The target is a DUF4258 domain-containing protein from Megamonas: MYNPFFKANFYQTRTIAQDIKEDPKYRLEINNCIERFISKDWGDLTTDDIKSNNEAIIYNDRILASYKTSKGKIYIIADATDKNYYETVTVLFANEY

The starting binder is a nanobody: EVQLVESGGGLVQPGGSLRLSCAASGFNFGAYAMSWVRQAPGKGLEWVATIYPPEDRTDYVDSVKGRFTISRDNAKKSLYLQMNSLRAEDTAVYYCARIGLLGLEIDYRGQGTLVTVSS

Predicted starting complex, target first:
């Protein structure tokens, strides 16, 4: 229901953008990962890292989430420069980090 | 407030070992890449190693590969550097560093811990 990232600009690396442009089925996978992220499902993290993200969102500290996709593992990372609201959300392949 | 506190430095003979620790607080430790950097007397900062979340992928400067191991414990909010087969050229102040946005720059570092490798 609530989207903590409502003010954020969403970015993708060039490789992610190319893959979703060329492959509509993969675009749906990425959209699903984004929906999970907005719903605070941080994906394939340890229990401790999930808890740390849930605490960090209170202070707009960096969130890092990880998801498996058919073209490899991706990360979704949210950042806030001044801690007032999340300003950026970036989707990237794990090997691009 | 972000804090990084290094410990474990000291005097060691060549060929010896030391384990450095860094206690982190005030931020979502598990979401940040963390590095060790060092500064030899009269020289600039040299990158030593980085550990990337969430699965702890590591990368090292060539001069320490096979001798140093970076690790982390997110539950304890701690970063480590195991240093083996130490050489005189490893003498430096070692700093724990948090890597900032997009993984390009240090945004915080501690006060450092001195490692002296000497006969």
């Amino acid at each position: 229901m609530y989207n903590p990232f409502f003010k954020a600009n969403f970015y993708q690396t060039r490789t992610i953008a190319q893959d979703i442009k060329e492959d509509p089925k993969y675009r749906l996978e990425i959209n699903n990962c984004i929906e999970r992220f907005i719903s605070k499902d941080w994906g394939d993290l340890t229990t401790d890292d999930i808890k740390s993200n849930n605490e960090a969102i209170i202070y707009n500290d960096r969130i890092l989430a990880s998801y498996k996709t058919s073209k490899g593992k991706i990360y979704i990372i949210a950042d806030a420069t001044d801690k007032n609201y999340y300003e950026t959300v970036t989707v990237l392949f794990a090997n691009e980090y | 407030e972000v804090q990084l506190v290094e410990s474990g430095g000291g005097l060691v003979q060549p060929g010896g070992s030391l384990r450095l620790s860094c206690a982190a607080s005030g931020f979502n430790f598990g979401a940040y890449a963390m590095s060790w950097v060092r500064q030899a007397p009269g020289k600039g900062l040299e990158w030593v190693a980085t550990i990337y979340p969430p699965e702890d992928r590591t990368d090292y400067v060539d001069s320490v590969k096979g001798r140093f191991t970076i690790s982390r414990d997110n539950a304890k909010k701690s970063l480590y550097l195991q240093m083996n087969s130490l050489r005189a050229e490893d003498t430096a102040v070692y700093y724990c560093a948090r890597i900032g946005l997009l993984g390009l720059e240090i945004d915080y570092r501690g006060q450092g811990t001195l490692v002296t490798v000497s006969s």

The site spans helical target residues (Asp48, Asp49, Ser52, Asn53, Ala56), strand residues (Ile63, Leu64, Ser66, Lys73, Tyr75, Asp79) and loop residues (Leu45, Asp61, Arg62, Lys83, Tyr97). Numbering runs sequentially along each chain, not by an antibody scheme. Every structure and every change in binding here is a prediction, with no measurement behind it. Each candidate is made from the best design so far, the parent, and compared with it.

What are Asn28→Asp and Tyr32→Met, together in the binder's CDR1, likely to do to binding? Likely diminish it greatly. In the parent, Asn28 hydrogen-bonds to target Asn53 and the Arg62 backbone, while Tyr32 hydrogen-bonds to target Asp61 and lies against Arg62. The candidate has no reliable pose, but a new negative charge near Asp61 and a missing tyrosine could each hurt.

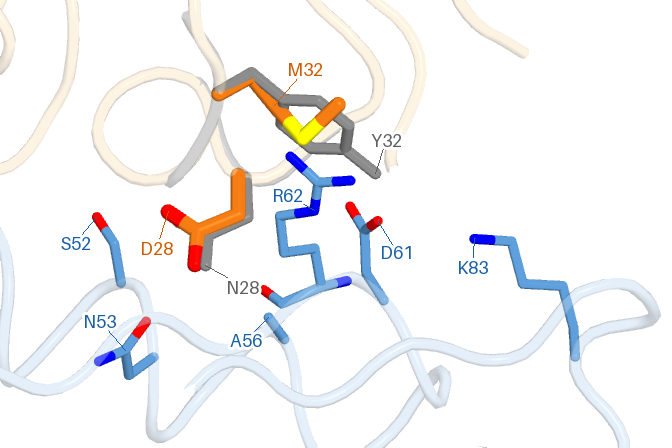
Asn28→Asp and Tyr32→Met are laid onto the parent's pose near target Asn53, Asp61 and Arg62, with old side chains gray, new ones orange and target residues blue. The close-ups each come from a single predicted structure, whose polar contacts are dashed; the text follows the consensus of the predictions, so the two can differ.

Does Ala31→Val in CDR1 leave affinity intact? No, predicted affinity drops. Alanine's methyl rests against target Arg62. Valine cannot be placed with confidence, so we can only infer that its branched side chain crowds this spot.

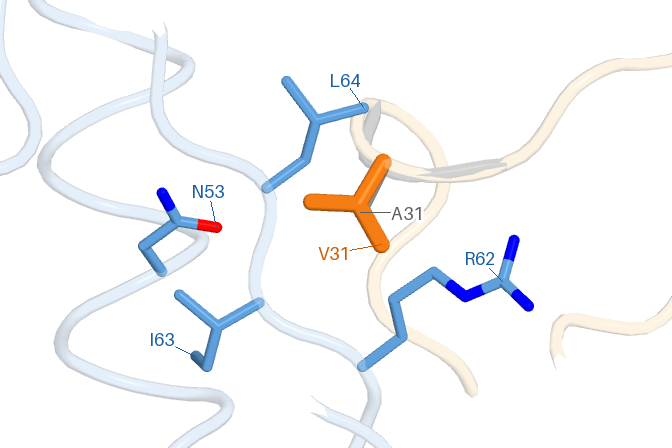
Ala31→Val is laid onto the parent's pose beside target Asn53, Arg62, Ile63 and Leu64.

Does the CDR1 candidate Ala33→Gln still hold onto the target as well as before? No, it is predicted to hold on less well. Ala33 only grazes target Tyr97, so there is little contact to lose. The longer glutamine may lack room, though no dependable structure confirms this.

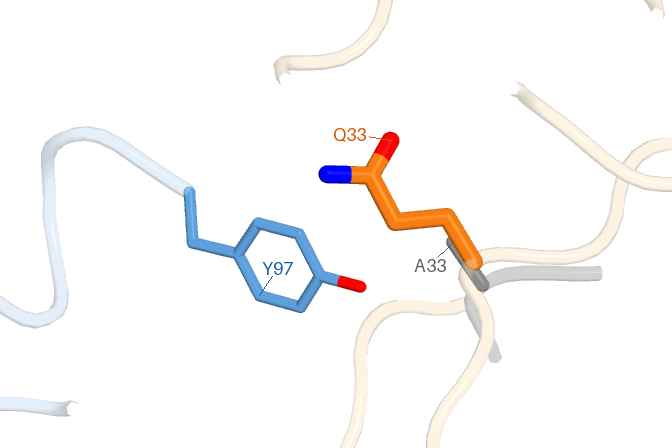
Ala33→Gln is shown beside target Tyr97.

What follows for target engagement if Ala31→Val comes with Pro53→Leu in CDR2? Probably much weaker engagement. The parent's Ala31 meets target Arg62, and its Pro53 nestles against target Leu64 and Tyr97; the candidate's contacts are uncertain. Since the valine alone costs less, the leucine seems to add harm.

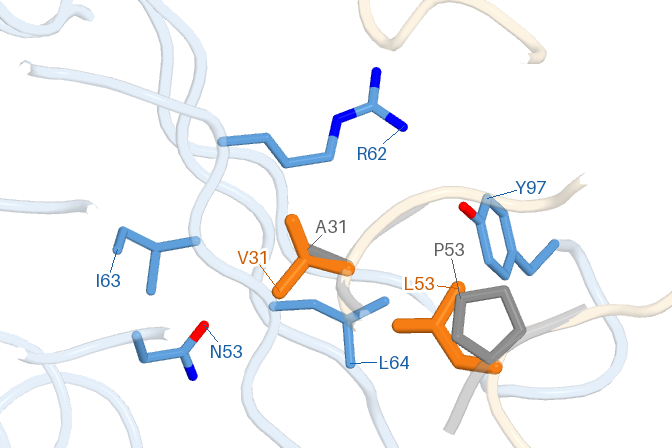
Ala31→Val and Pro53→Leu are laid onto the parent's pose near target Arg62, Leu64 and Tyr97.

Is Tyr32→Asp worth pursuing for binding? No, it is predicted to bind far worse. Aspartate removes the ring that lies against target Asp61 and Arg62, along with the hydroxyl that bonds to Asp61. No convincing pose emerges, but repulsion between the carboxylates is a plausible further cost.

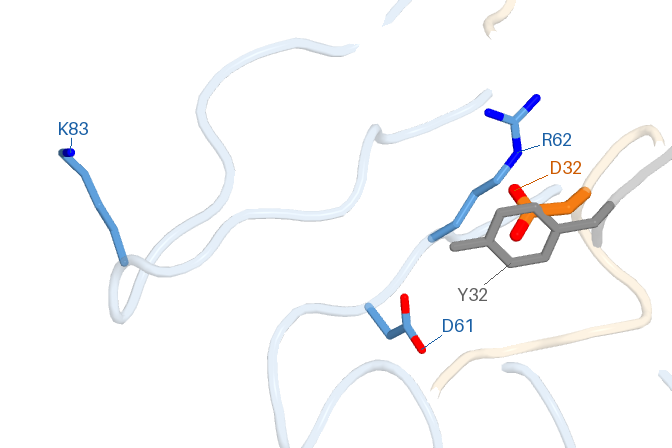
Tyr32→Asp is shown with target Asp61, Arg62 and Lys83.

What is Tyr32→Asp likely to do when joined by Gly100→Asp in CDR3? Likely diminish binding sharply. Gly100 hydrogen-bonds through its backbone to target Arg62, and an aspartate might in principle pair with that arginine. Yet no clear complex results. Tyr32→Asp is already very damaging alone, so the effect at position 100 stays unknown.

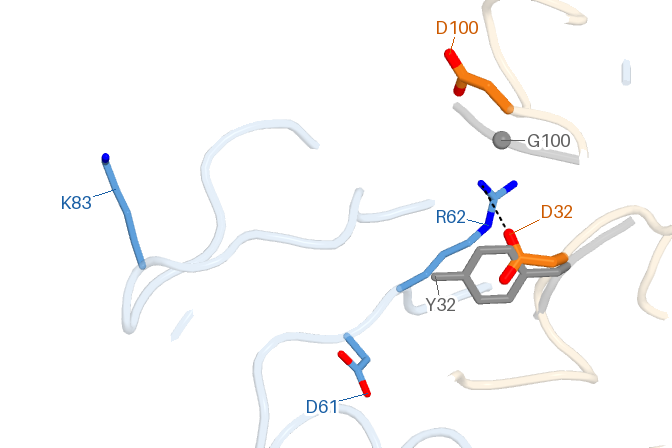
Tyr32→Asp and Gly100→Asp are shown with target Asp61, Arg62 and Lys83.

Do Glu55→Asp in CDR2 and Leu101→Pro in CDR3 leave affinity intact? No, predicted affinity actually increases greatly, and this candidate becomes the parent. The shorter Asp55 keeps glutamate's salt bridge to target Lys73 and adds a hydrogen bond to Tyr75. Where Leu101 leans on target Asp79, Pro101 shows a backbone hydrogen bond to Arg62, and its ring may steady the loop. Either substitution, or both, could supply the gain.

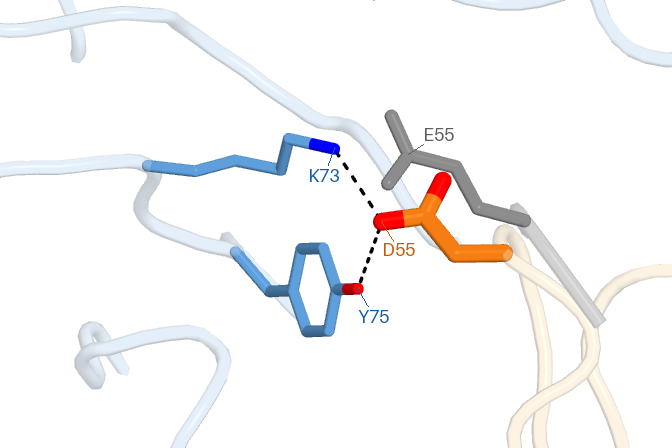
Glu55→Asp is shown with target Lys73 and Tyr75.

With Leu102→Gly in CDR3, does the binder still hold on as well? Yes, and even better in the prediction, so the glycine is carried forward. Neither residue makes lasting contact with the target, so the contacts do not explain the improvement.

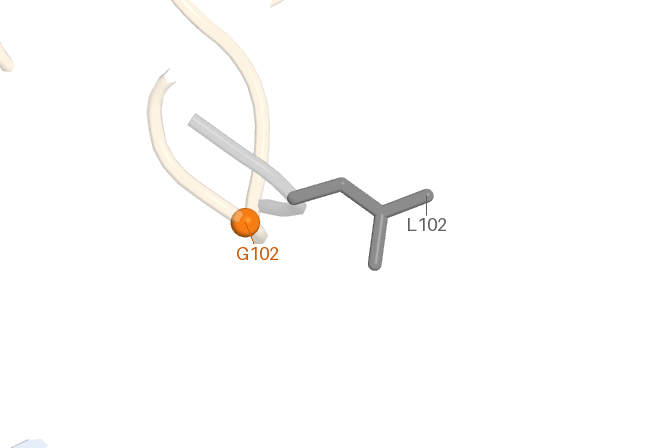
Leu102→Gly is shown with no target residue close enough to draw.

How would you expect Asn28→Val in CDR1 and Arg57→Tyr in CDR2 to affect engagement? They probably weaken it severely. Valine cannot make Asn28's side-chain hydrogen bonds, and tyrosine may not reproduce Arg57's bond to the backbone of target Tyr97. The pose is uncertain, and the loss cannot be divided between them.

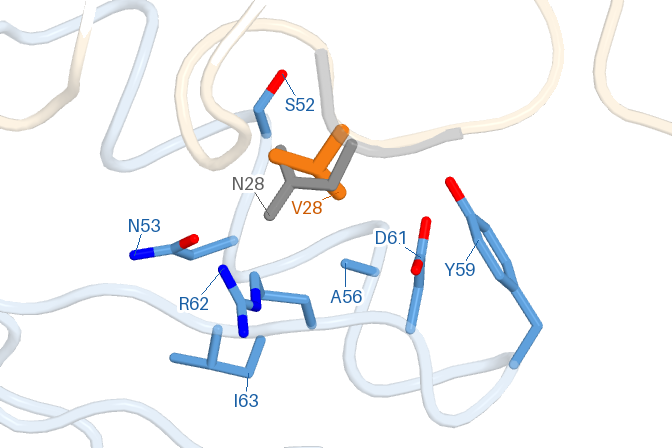
Asn28→Val is laid onto the parent's pose near target Ser52, Asn53, Ala56, Asp61 and Arg62.

Is Pro53→Val worth pursuing? No, it is expected to bind far worse. The proline ring sits against target Leu64 and Tyr97. Valine is also small and nonpolar, yet leaves the complex in doubt, so the ring's shape or its restraint on the CDR2 backbone may be what matters.

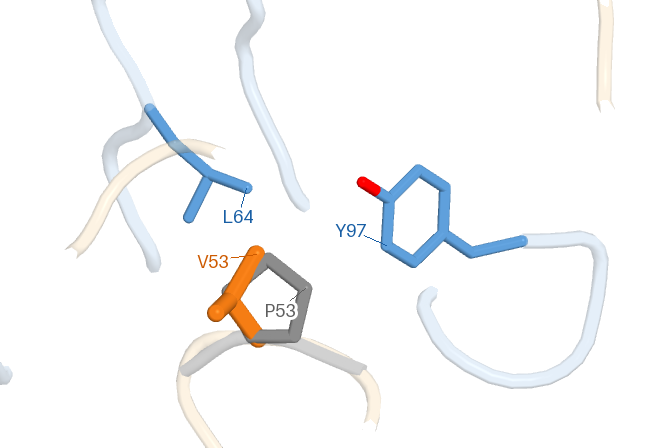
Pro53→Val is shown with target Leu64 and Tyr97.

What are Ala31→Ile and Asp55→Asn likely to do to binding? Likely diminish it greatly. Isoleucine brings bulk where alanine meets target Arg62, and neutral asparagine cannot keep Asp55's salt bridge to target Lys73. Both are plausible costs, though there is no firm structure to check them against.

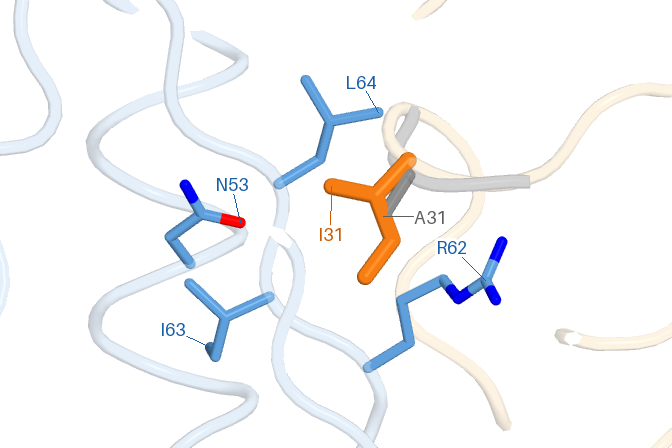
Ala31→Ile is laid onto the parent's pose beside target Asn53, Arg62, Ile63 and Leu64.

Does Asn28→Leu on its own leave affinity intact? No, predicted affinity drops steeply. Asn28 fits against target Ser52 and Ala56 while bonding to Asn53, Asp61 and Arg62. Leucine is of similar size but yields no trustworthy pose, which suggests that this position needs the polar amide.

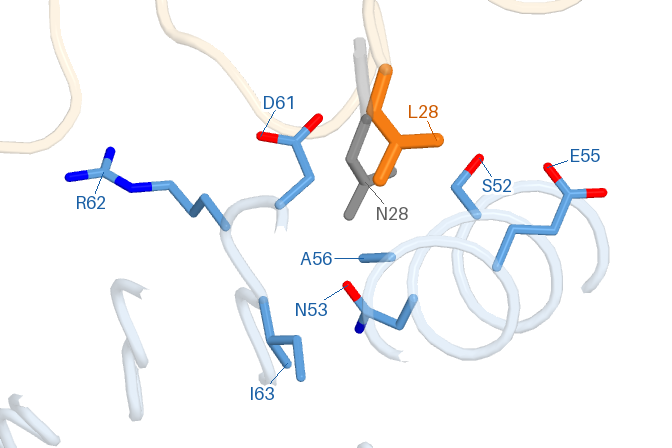
Asn28→Leu is shown with target Ser52, Asn53, Ala56, Asp61 and Arg62.

Does the Tyr32→Met candidate hold onto the target as well as its parent? No, it is predicted to hold on far less well. Methionine still touches target Arg62 but loses tyrosine's packing and hydrogen bond with Asp61. Binder Ala31 gains a backbone hydrogen bond to Arg62, yet binder Asp55 loses its bond to target Tyr75, and Pro101 its contact with target Asp79. The tyrosine thus seems to help seat the other loops too.

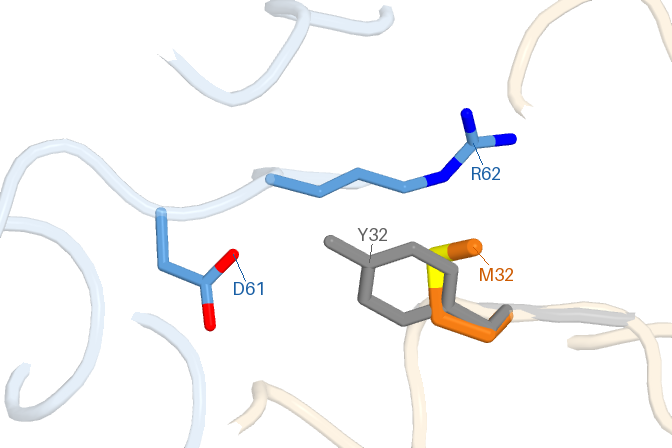
Tyr32→Met is shown with target Asp61 and Arg62.

What consequence would you predict for Gly30→Lys in CDR1 together with Pro53→Ile? Probably weaker engagement. Gly30 hardly reaches target Asp49, whereas lysine lies along target Asp49 and Leu64 and hydrogen-bonds to Asn53 and the Asp49 backbone. Ile53 keeps proline's contact with target Tyr97 but loses Leu64. The binder shifts: its Ala31 gains a backbone bond to target Arg62, and its Pro54 and Asp55 meet target Ala94. However, Pro54 leaves target Leu45, and Asp55 gives up its bonds to target Lys73 and Tyr75. These losses apparently outweigh the new contacts.

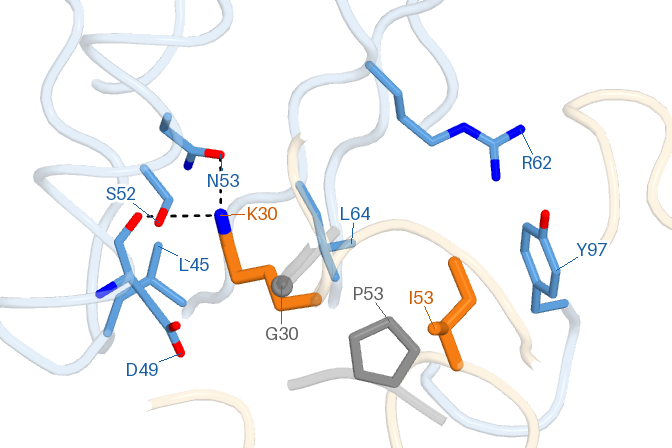
Gly30→Lys and Pro53→Ile are shown with target Leu45, Asp49, Asn53, Leu64 and Tyr97.

Is a candidate with Ala31→Trp and Ala33→Tyr worth pursuing? No, it is expected to bind far worse. Large aromatic groups replace the methyls beside target Arg62 and Tyr97. Their placement is unresolved, but crowding would agree with the earlier substitutions at both positions.

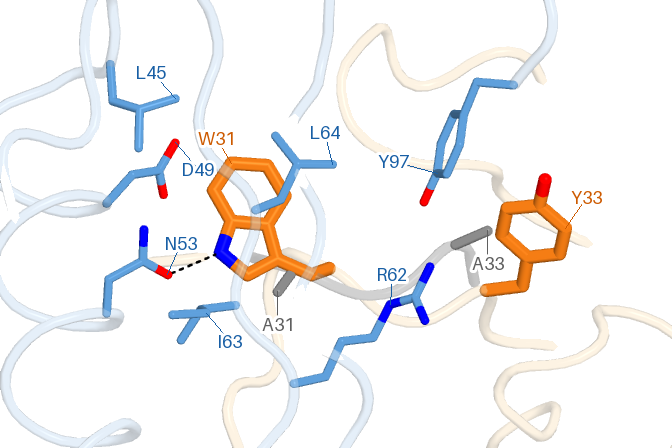
Ala31→Trp and Ala33→Tyr are shown with target Asn53, Arg62, Leu64 and Tyr97.

What are Tyr52→Phe in CDR2 and Leu104→Asn in CDR3 likely to do to binding? Likely enhance it, and both are kept. Tyr52 only brushes target Tyr97, while phenylalanine, lacking the hydroxyl, settles against it. Neither residue at binder position 104 touches the target consistently. Closer aromatic packing is a reasonable explanation, but neither substitution is tried alone.

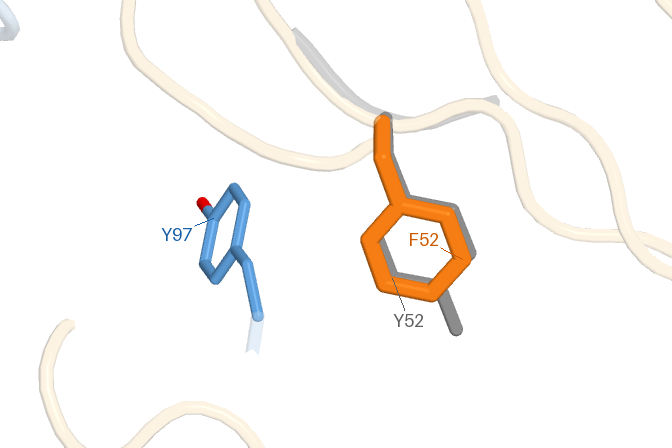
Tyr52→Phe is shown beside target Tyr97.

This last candidate is the best overall, with a confidently modelled interface and predicted binding far better than the start's. It carries Tyr52→Phe, Glu55→Asp, Leu101→Pro, Leu102→Gly and Leu104→Asn: EVQLVESGGGLVQPGGSLRLSCAASGFNFGAYAMSWVRQAPGKGLEWVATIFPPDDRTDYVDSVKGRFTISRDNAKKSLYLQMNSLRAEDTAVYYCARIGPGGNEIDYRGQGTLVTVSS

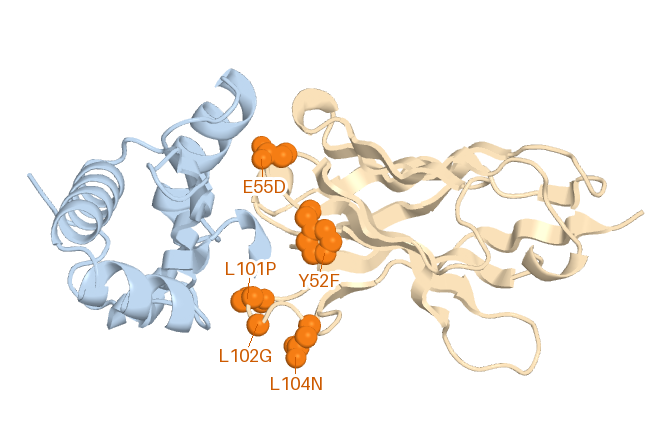
The whole final complex is shown with the target pale blue, the binder pale orange and the side chains that differ from the start as orange spheres.

So what does this target want from a binder? In CDR1, the predictions favor an amide at position 28 and a tyrosine at 32, which between them hydrogen-bond to target Asn53, Asp61 and Arg62, with small alanines at 31 and 33. In CDR2, they favor proline at 53 against target Leu64 and Tyr97. The best design flanks it with Phe52 on target Tyr97 and Pro54 on target Leu45, Leu64 and Tyr75, and offers a short acid at 55 to target Lys73 and Tyr75. Binder Arg57 and framework Asn74 add hydrogen bonds to the target's Tyr97 backbone and Asp49, respectively. In CDR3, Pro101 rests on target Asp79, and glycine is favored over leucine at 102. The gains at 55 and 101, like those at 52 and 104, are known only as pairs. The predictions argue against nonpolar side chains at 28, added bulk at 31 or 33, replacing Tyr32 or Pro53, and new contacts that come at the expense of those made by Asp55.